The target is the AP-3 complex subunit mu (apm3) of Schizosaccharomyces pombe.

Target sequence: TNEFFIHVLERVSAVYQPNGKLAFGTVKSDMECKCQISGMPLLLLSLRPGTKLGNVRFHQSVNLKRWKQHPDQIEFIPPDGKFTLASFQTDFATQKSLPVVVEAKNKLDGRFEVRIRNTGKKSVENLKILITIPQALKSVTVTEGNYIFRASKYTHMEEGILEWSVKKLAWTSPALVLTGFLAPLKKDANSTEESSSYSKLEHLDLQYKLQGSTLHNFKVESLKMLNHPDKKSYKGVKHTIIAQNVSFR

Starting antibody Fv, numbered sequentially along each chain: VH: EVQLVQSGAEVKKPGATVKISCKVSGYTFEDYYIHWVQQAPGKGLEWMGRINPHSGGTNYNQKFQDKATITADKSTDTAYMELSSLRSEDTAVYFCATEITLYFNYAFDIWGQGTLVTVSS VL: DIQMTQSPSSVSASVGDRVTITCKASQGIDSYVAWYQQKPGKAPKLLIYAASYLQSGVPSRFSGSGSGTDFTLTISSLQPEDFATYYCQQYEDYTFGGGTKVEIK

Backbone model:
Amino acid sequence: TNEFFIHVLERVSAVYQPNGKLAFGTVKSDMECKCQISGMPLLLLSLRPGTKLGNVRFHQSVNLKRWKQHPDQIEFIPPDGKFTLASFQTDFATQKSLPVVVEAKNKLDGRFEVRIRNTGKKSVENLKILITIPQALKSVTVTEGNYIFRASKYTHMEEGILEWSVKKLAWTSPALVLTGFLAPLKKDANSTEESSSYSKLEHLDLQYKLQGSTLHNFKVESLKMLNHPDKKSYKGVKHTIIAQNVSFR
Amino acid sequence: EVQLVQSGAEVKKPGATVKISCKVSGYTFEDYYIHWVQQAPGKGLEWMGRINPHSGGTNYNQKFQDKATITADKSTDTAYMELSSLRSEDTAVYFCATEITLYFNYAFDIWGQGTLVTVSS
Amino acid sequence: DIQMTQSPSSVSASVGDRVTITCKASQGIDSYVAWYQQKPGKAPKLLIYAASYLQSGVPSRFSGSGSGTDFTLTISSLQPEDFATYYCQQYEDYTFGGGTKVEIK
Repeated sequence: TNEFFIHVLERVSAVYQPNGKLAFGTVKSDMECKCQISGMPLLLLSLRPGTKLGNVRFHQSVNLKRWKQHPDQIEFIPPDGKFTLASFQTDFATQKSLPVVVEAKNKLDGRFEVRIRNTGKKSVENLKILITIPQALKSVTVTEGNYIFRASKYTHMEEGILEWSVKKLAWTSPALVLTGFLAPLKKDANSTEESSSYSKLEHLDLQYKLQGSTLHNFKVESLKMLNHPDKKSYKGVKHTIIAQNVSFR
Repeated sequence: EVQLVQSGAEVKKPGATVKISCKVSGYTFEDYYIHWVQQAPGKGLEWMGRINPHSGGTNYNQKFQDKATITADKSTDTAYMELSSLRSEDTAVYFCATEITLYFNYAFDIWGQGTLVTVSS
Repeated sequence: DIQMTQSPSSVSASVGDRVTITCKASQGIDSYVAWYQQKPGKAPKLLIYAASYLQSGVPSRFSGSGSGTDFTLTISSLQPEDFATYYCQQYEDYTFGGGTKVEIK
């Protein structure tokens, strides 16, 4: 076998405003590689011209002088098997955004509603919605998927995290809805003054995976073997977005 | 489309009572607070109070606690504010506004058009 | 009651100028501040909520910043339609700032 594989993992942190606008977003990426090329190949990985890798940290085999002179070229002698070639950080590319959007509403009767939909062109996988619940939860319904309430491990079971899990959210699917009801807080029976029986939900968090898409302008253009230019090696490039620190507030 | 439509302008004598209405359409009346705001001629905005249309519970700015009574009628989707013992300094435009939760944040997003109350002898 | 001290009370500026309006809360209120625009004879219009989030349909020349006690509304390039009075409001007990009248010449 004479193969070299690259898996670009894009781990995303983002905050979204109401109506789906991105307040900020950053991508921490790893180029995870697997080398099945025999001998001591000297490889040159060329990136799209103009690519900028923020705070990049390279594998020890990378020729840093070449990188400084040509910051779209990574020259290295890979170790056998799996290794991380580079770790870097970028902002979202212009006009790029995560495809899952969320609407959430709190009502005066203790009902809350969370609606999610996929605005992209590819299905998202392993979608998990995390909702911080500040008081006892009376009931929950979902249009699809499963939910688990994980109570605070250091207190009585009135507070916790409501986890809503959906294995797949297709881009053609209608919006999915979770409806929950909070149990009211006890009130002073002698008070005539309005006070909220329900604490406000502050934010919610999302986790999911999205294959074959990228949030930055990174692209592998070519892979060449410099010390054996007549020898061909296979490259495969795979991109995965891992949304893990995404909040809506 | 969400709308808050208020009753028309009123002219009253000192000592009278006025009841201003605020009709809600475009959302479920019981879901969100209704607030009332005073603006005296040439002056700024001043919050008067709010009502929870689901429970009927109210909160008042202390300045207006003996002046205003806020109520809600679920059957007509209408909030009311009654001003008693009117004096000339009660001459103002009175607004209703809904506090809609914008995701996990809130603001007075939708306002009524205002009702001018003039108190003169 | 939490007091909102808004300044300046008025400003005269030319089209294209940057205008900055401030509100200071008498105690910390996180980011629970909204900004409103009011034109004569009209109801207030929401511009900014949660101190910095731009309401839908509001031009991007408006921005808000601040947390804790000090909050700012900025108009980056004043336009003729921005003639109005501006109010901040905090959401712990709903008090408004005194207002800032922006006059365009």

All structures and binding outcomes here are computed predictions, not experimental measurements.

The first variant carries heavy-chain D31W. In CDR-H1, the aspartate lies against target K107, forms a salt bridge with it and shares a backbone hydrogen bond with target L108. The binder with D31W is predicted to underperform the starting design by a wide margin, so the start remains the current lead. No reliable complex emerges, plausibly because tryptophan removes the charge pairing and adds bulk.

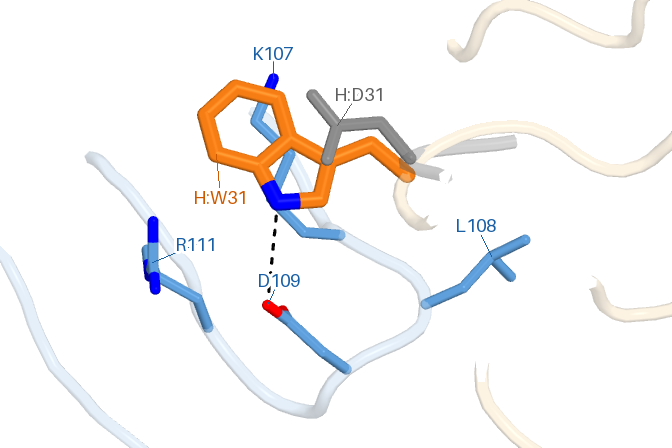
Heavy-chain D31W beside target K107, L108, D109 and R111, with the old side chain in gray, the new one in orange and target residues in blue. In every panel, a dashed line is a polar contact in that particular model; only those that persist from model to model count as bonds in the text.

The next variant combines heavy-chain P53W and Y103F. The CDR-H2 proline grazes target L108, while the CDR-H3 tyrosine rests on target Q17, P18, E103 and A104. With the current lead as the baseline, the pair sharply lowers predicted affinity and is dropped. The binder's placement becomes uncertain, and this variant alone cannot separate the two mutations.

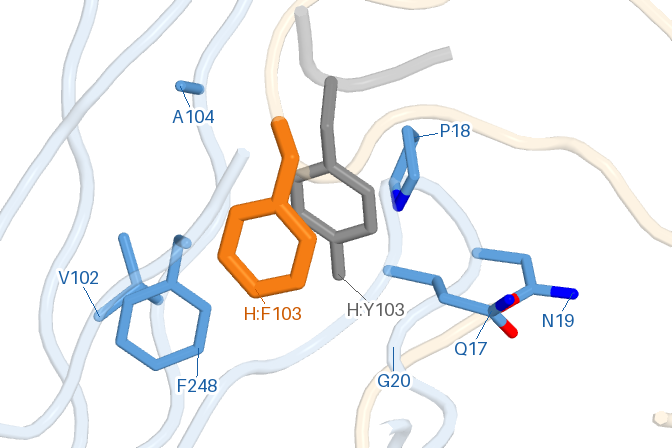
Heavy-chain Y103F with target residues including Q17, P18, V102 and A104.

Heavy-chain Y103F is then paired with heavy-chain N105R, which replaces an asparagine in marginal contact with target K200. In simulations of the complex, this variant is predicted to bind more favorably and becomes the current lead. Heavy-chain F103 leaves target Q17 and P18 to settle among A104, N106, L201, E202 and L204, making a backbone hydrogen bond with A104. Heavy-chain F104 gives up target L204, and the new arginine finds no lasting partner. Losing the hydroxyl probably lets the ring occupy a leucine-lined site, although neither mutation is tested alone. The result also points to P53W as the likelier problem in the previous pair.

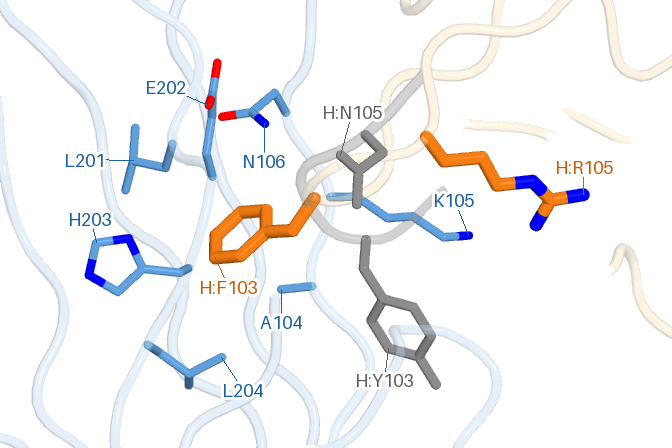
Heavy-chain Y103F and N105R with target A104 to N106 and L201 to L204.

Heavy-chain Y33S replaces a CDR-H1 tyrosine that lies against target L108 and E194 and hydrogen-bonds to the glutamate. Owing to Y33S, the modelled complex weakens greatly, and the tyrosine stays. No dependable binding geometry remains. Serine keeps a hydroxyl, but it is probably too short to reach E194 and has no ring to cover L108.

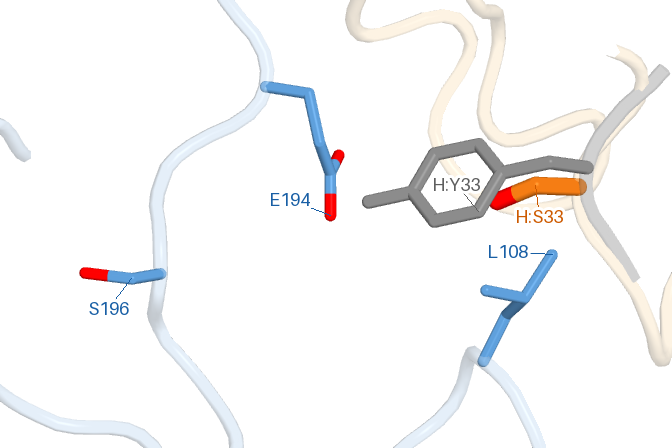
Heavy-chain Y33S with target L108, E194 and S196.

Heavy-chain Y33A removes the same tyrosine, while heavy-chain R105N reverts the arginine, which has no stable target contact. This form of the binder is predicted to grip the target far less tightly than the current lead and is set aside. Its bound arrangement is unresolved. Given Y33S, the missing ring is the likely cause, though the reversion may contribute.

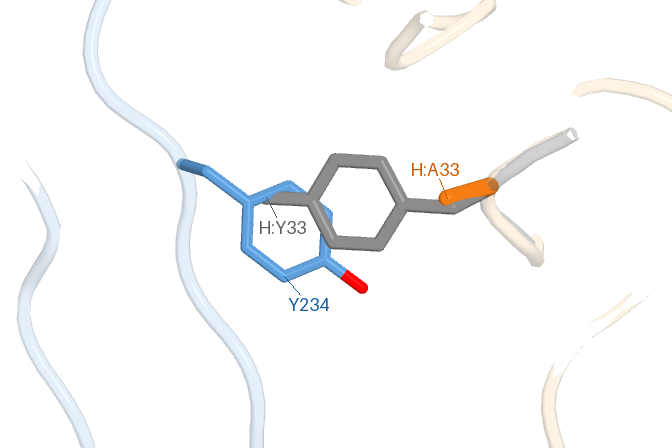
Heavy-chain Y33A near target Y234, with the old binder overlaid on the new placement.

In CDR-H3, heavy-chain L102N changes a leucine that only brushes target E103, A104 and K105. The binder with L102N roughly matches the current lead in predicted binding and is not adopted. The asparagine contacts target P18 and hydrogen-bonds to its backbone. Elsewhere, heavy-chain Y32 bonds to target K107, heavy-chain F103 trades target L204 for I131, and heavy-chain D31 approaches the like-charged target D109. These gains and costs may cancel.

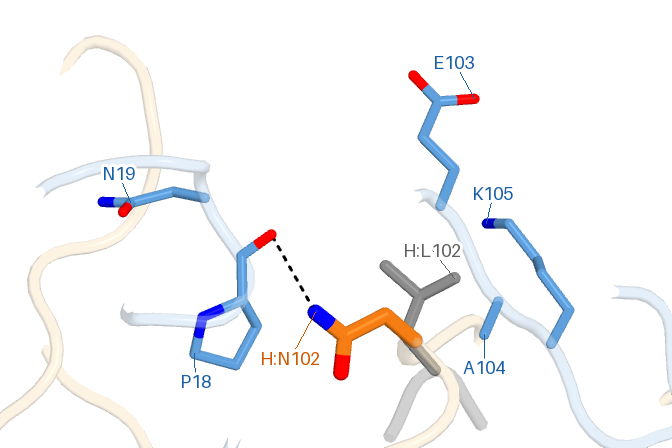
Heavy-chain L102N with target P18, N19 and E103 to K105.

Heavy-chain L102H puts a small polar ring in place of that loosely engaged leucine. Against the current lead, it keeps computed affinity near baseline, so leucine stays. The histidine and heavy-chain I100 both meet target K105. Light-chain Y53 loses target P18 and shifts its hydrogen bond from the backbone of target R249 to the side chain. Contacts seem to be redistributed without a net gain.

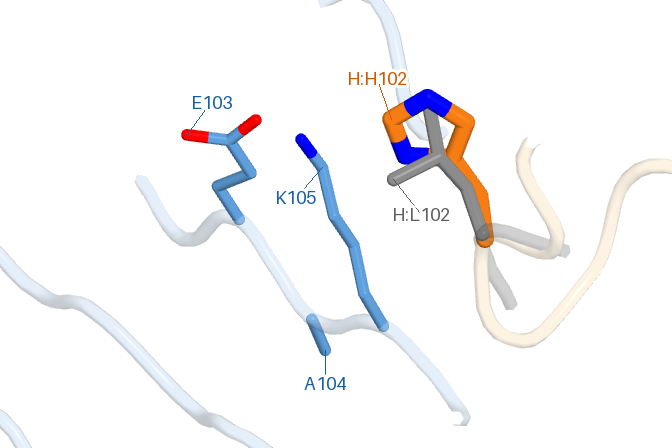
Heavy-chain L102H with target E103, A104 and K105.

Another variant joins heavy-chain R50L with R105N. The CDR-H2 arginine at position 50 only skims target E194, and the one at 105 has no persistent partner. In simulations, this variant is predicted to bind far less favorably than the current lead, and both arginines are retained. It yields no trustworthy complex, and the sparse original contacts do not explain the loss. Heavy-chain R50 might support nearby loops or offset the charge of target E194, but its role is not isolated.

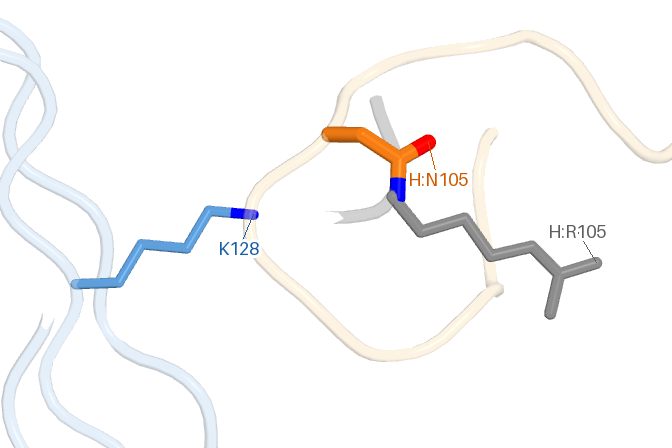
Heavy-chain R105N near target K128, with the old binder superimposed on the new placement.

Heavy-chain L102Y introduces a larger ring where leucine lightly touches target E103 to K105. Owing to L102Y, the predicted complex strengthens, and this variant becomes the current lead. The tyrosine lies against target E103 and K105, and the backbone of heavy-chain T101 gains a hydrogen bond to target N106. In exchange, heavy-chain F104 loses target H203, and light-chain Y53 loses target P18 and its bond to the R249 backbone. Tyrosine probably helps by spanning the long E103 and K105 side chains, which leucine, asparagine and histidine do not fully do.

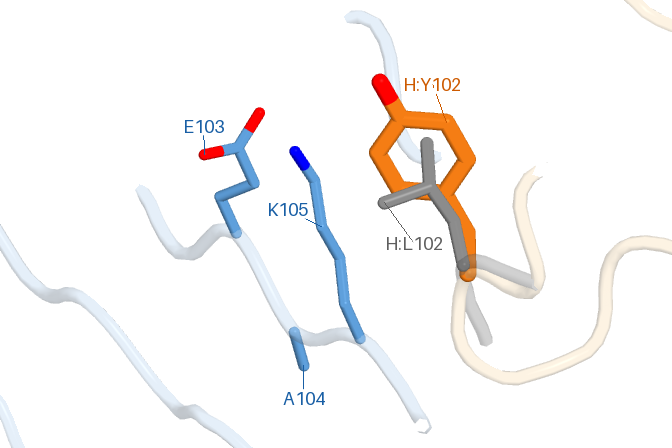
Heavy-chain L102Y with target E103, A104 and K105.

Heavy-chain N52H alters a CDR-H2 asparagine that nestles against target L108 and E194 and hydrogen-bonds to the latter. The N52H form is expected to grip the target much less tightly than the current lead and is discarded. The binder can no longer be placed with confidence. The larger ring may not fit where the compact amide makes its bond.

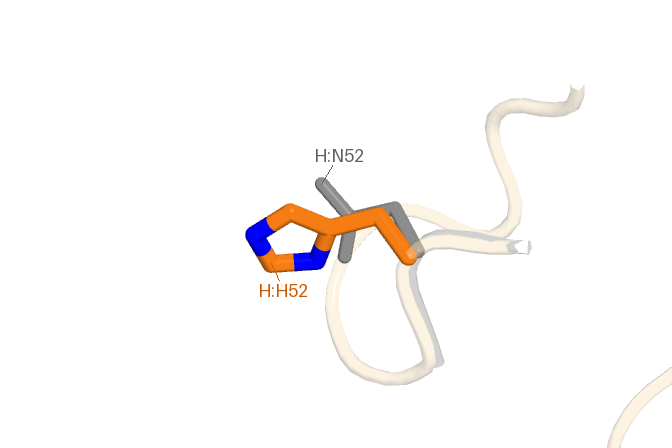
Heavy-chain N52H, with the old binder overlaid on the new placement and no target residue near enough to draw.

Heavy-chain T101S removes a methyl group from a CDR-H3 threonine that touches target K200 and bonds to target N106 through both backbone and hydroxyl. The binder with T101S is predicted to about match the current lead, which is kept. Serine preserves the backbone bonds to N106 but turns its hydroxyl to K200. Heavy-chain Y32, Y102 and F103 gain contacts with target K107, K200 and F112, respectively, without evident benefit. The methyl group appears dispensable.

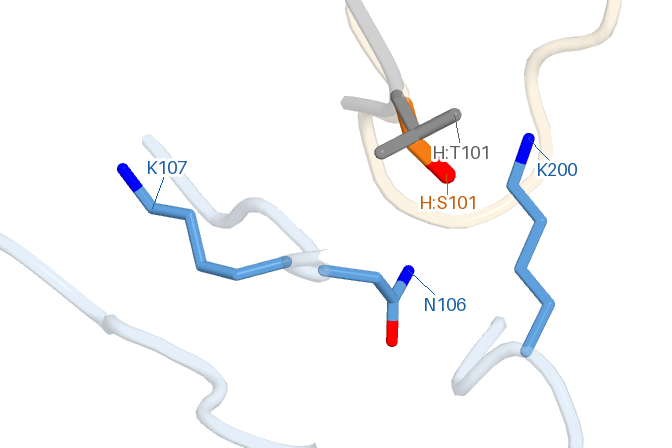
Heavy-chain T101S with target N106, K107 and K200.

Heavy-chain T101G removes the whole side chain that reaches target N106 and K200. Relative to the current lead, it raises predicted affinity and is carried forward. Glycine retains the backbone bonds to N106, and the backbone of heavy-chain Y102 gains a bond to target K200. Serine also allows that bond, so it cannot by itself explain the gain. Glycine's small size or conformational freedom may let the loop sit with less strain.

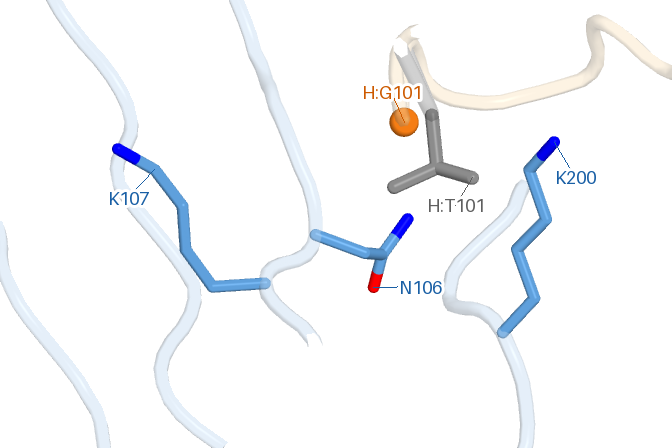
Heavy-chain T101G with target N106, K107 and K200.

Heavy-chain G101D and F103Y are tested together. The glycine bonds to target N106, and the phenylalanine sits among target A104 to N106, L201, E202 and L204. From simulations of the complex, this variant is expected to bind far less favorably than the current lead and is rejected. The aspartate bonds to N106 through its side chain, replacing glycine's backbone bonds. The tyrosine keeps the backbone bond to A104 but swings toward target P18, V102 and E103, while heavy-chain Y102 loses target K105 and K200. A hydroxyl unsuited to the leucine-lined site, a charge crowded into the loop, or both could be responsible.

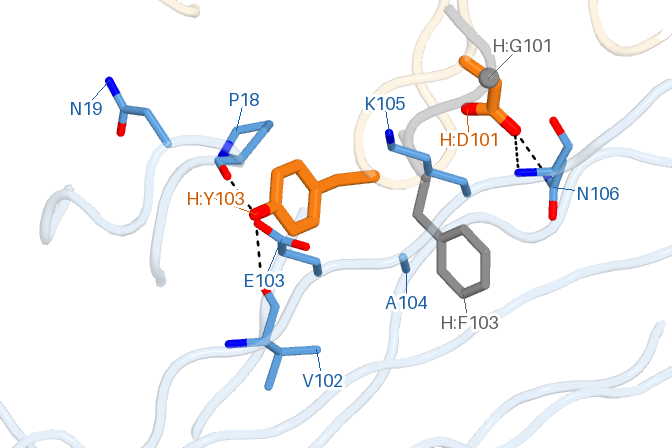
Heavy-chain G101D and F103Y with target P18, N19 and V102 to N106.

Heavy-chain I100A shortens a CDR-H3 isoleucine that leans on target K105. Owing to I100A, the computed complex weakens, and the current lead stands. Alanine scarcely reaches K105, and although heavy-chain Y32 picks up target K105 and K107, the backbone bonds from heavy-chain T58 to target E194 and heavy-chain Y102 to target K200 disappear. Isoleucine probably covers the lysine's hydrocarbon stem and helps brace the loop.

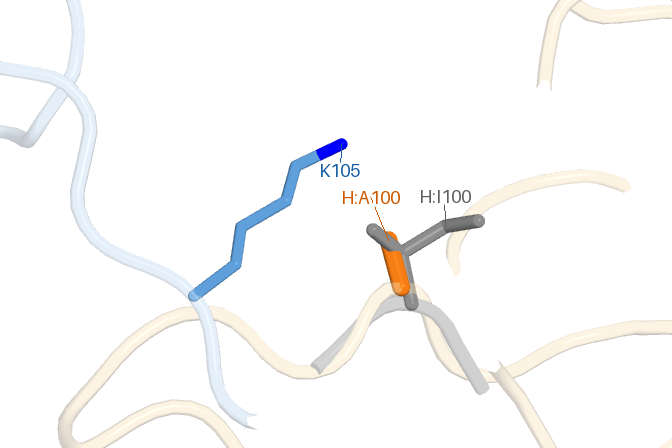
Heavy-chain I100A with target K105.

The best design overall carries heavy-chain T101G, L102Y, Y103F and N105R. It is predicted to bind far better than the start, with moderate confidence in the modelled interface.

Final sequence: VH: EVQLVQSGAEVKKPGATVKISCKVSGYTFEDYYIHWVQQAPGKGLEWMGRINPHSGGTNYNQKFQDKATITADKSTDTAYMELSSLRSEDTAVYFCATEIGYFFRYAFDIWGQGTLVTVSS VL: DIQMTQSPSSVSASVGDRVTITCKASQGIDSYVAWYQQKPGKAPKLLIYAASYLQSGVPSRFSGSGSGTDFTLTISSLQPEDFATYYCQQYEDYTFGGGTKVEIK

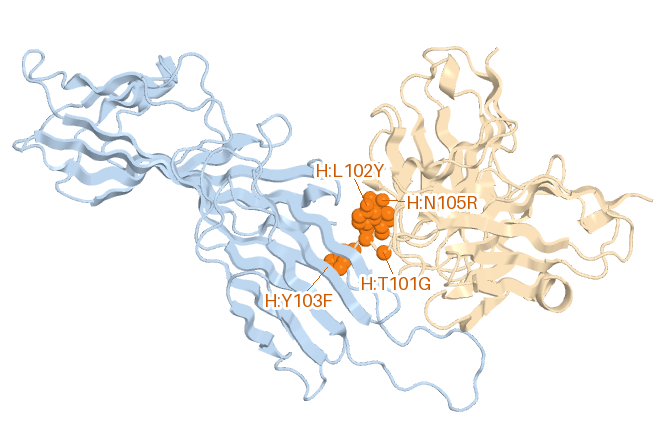
The final complex, with the target in pale blue, the binder in pale orange and side chains that differ from the start as orange spheres.

The predictions favor a CDR-H3 whose backbone hydrogen-bonds to target A104 and N106. On the heavy chain, that goes with isoleucine at 100 against target K105, glycine at 101, tyrosine at 102 across target E103 and K105, and phenylalanine at 103 beside target L201 and L204. The case for F103 rests on paired mutations and its contacts, and the separate value of heavy-chain R105 is unknown. Light-chain Y32 and Y53 flank the site at target E202, Q17 and R249 but are untested.

The predictions also favor keeping the acidic heavy-chain D31 opposite target K107 and R111, and the aromatic Y33 and compact amide N52 of the heavy chain against target L108 and E194. They disfavor tryptophan at heavy-chain position 31, histidine at 52 and small side chains at 33 or 100. Heavy-chain P53W, R50L, G101D and a return to Y103 are also best avoided, though each is tested only alongside another mutation.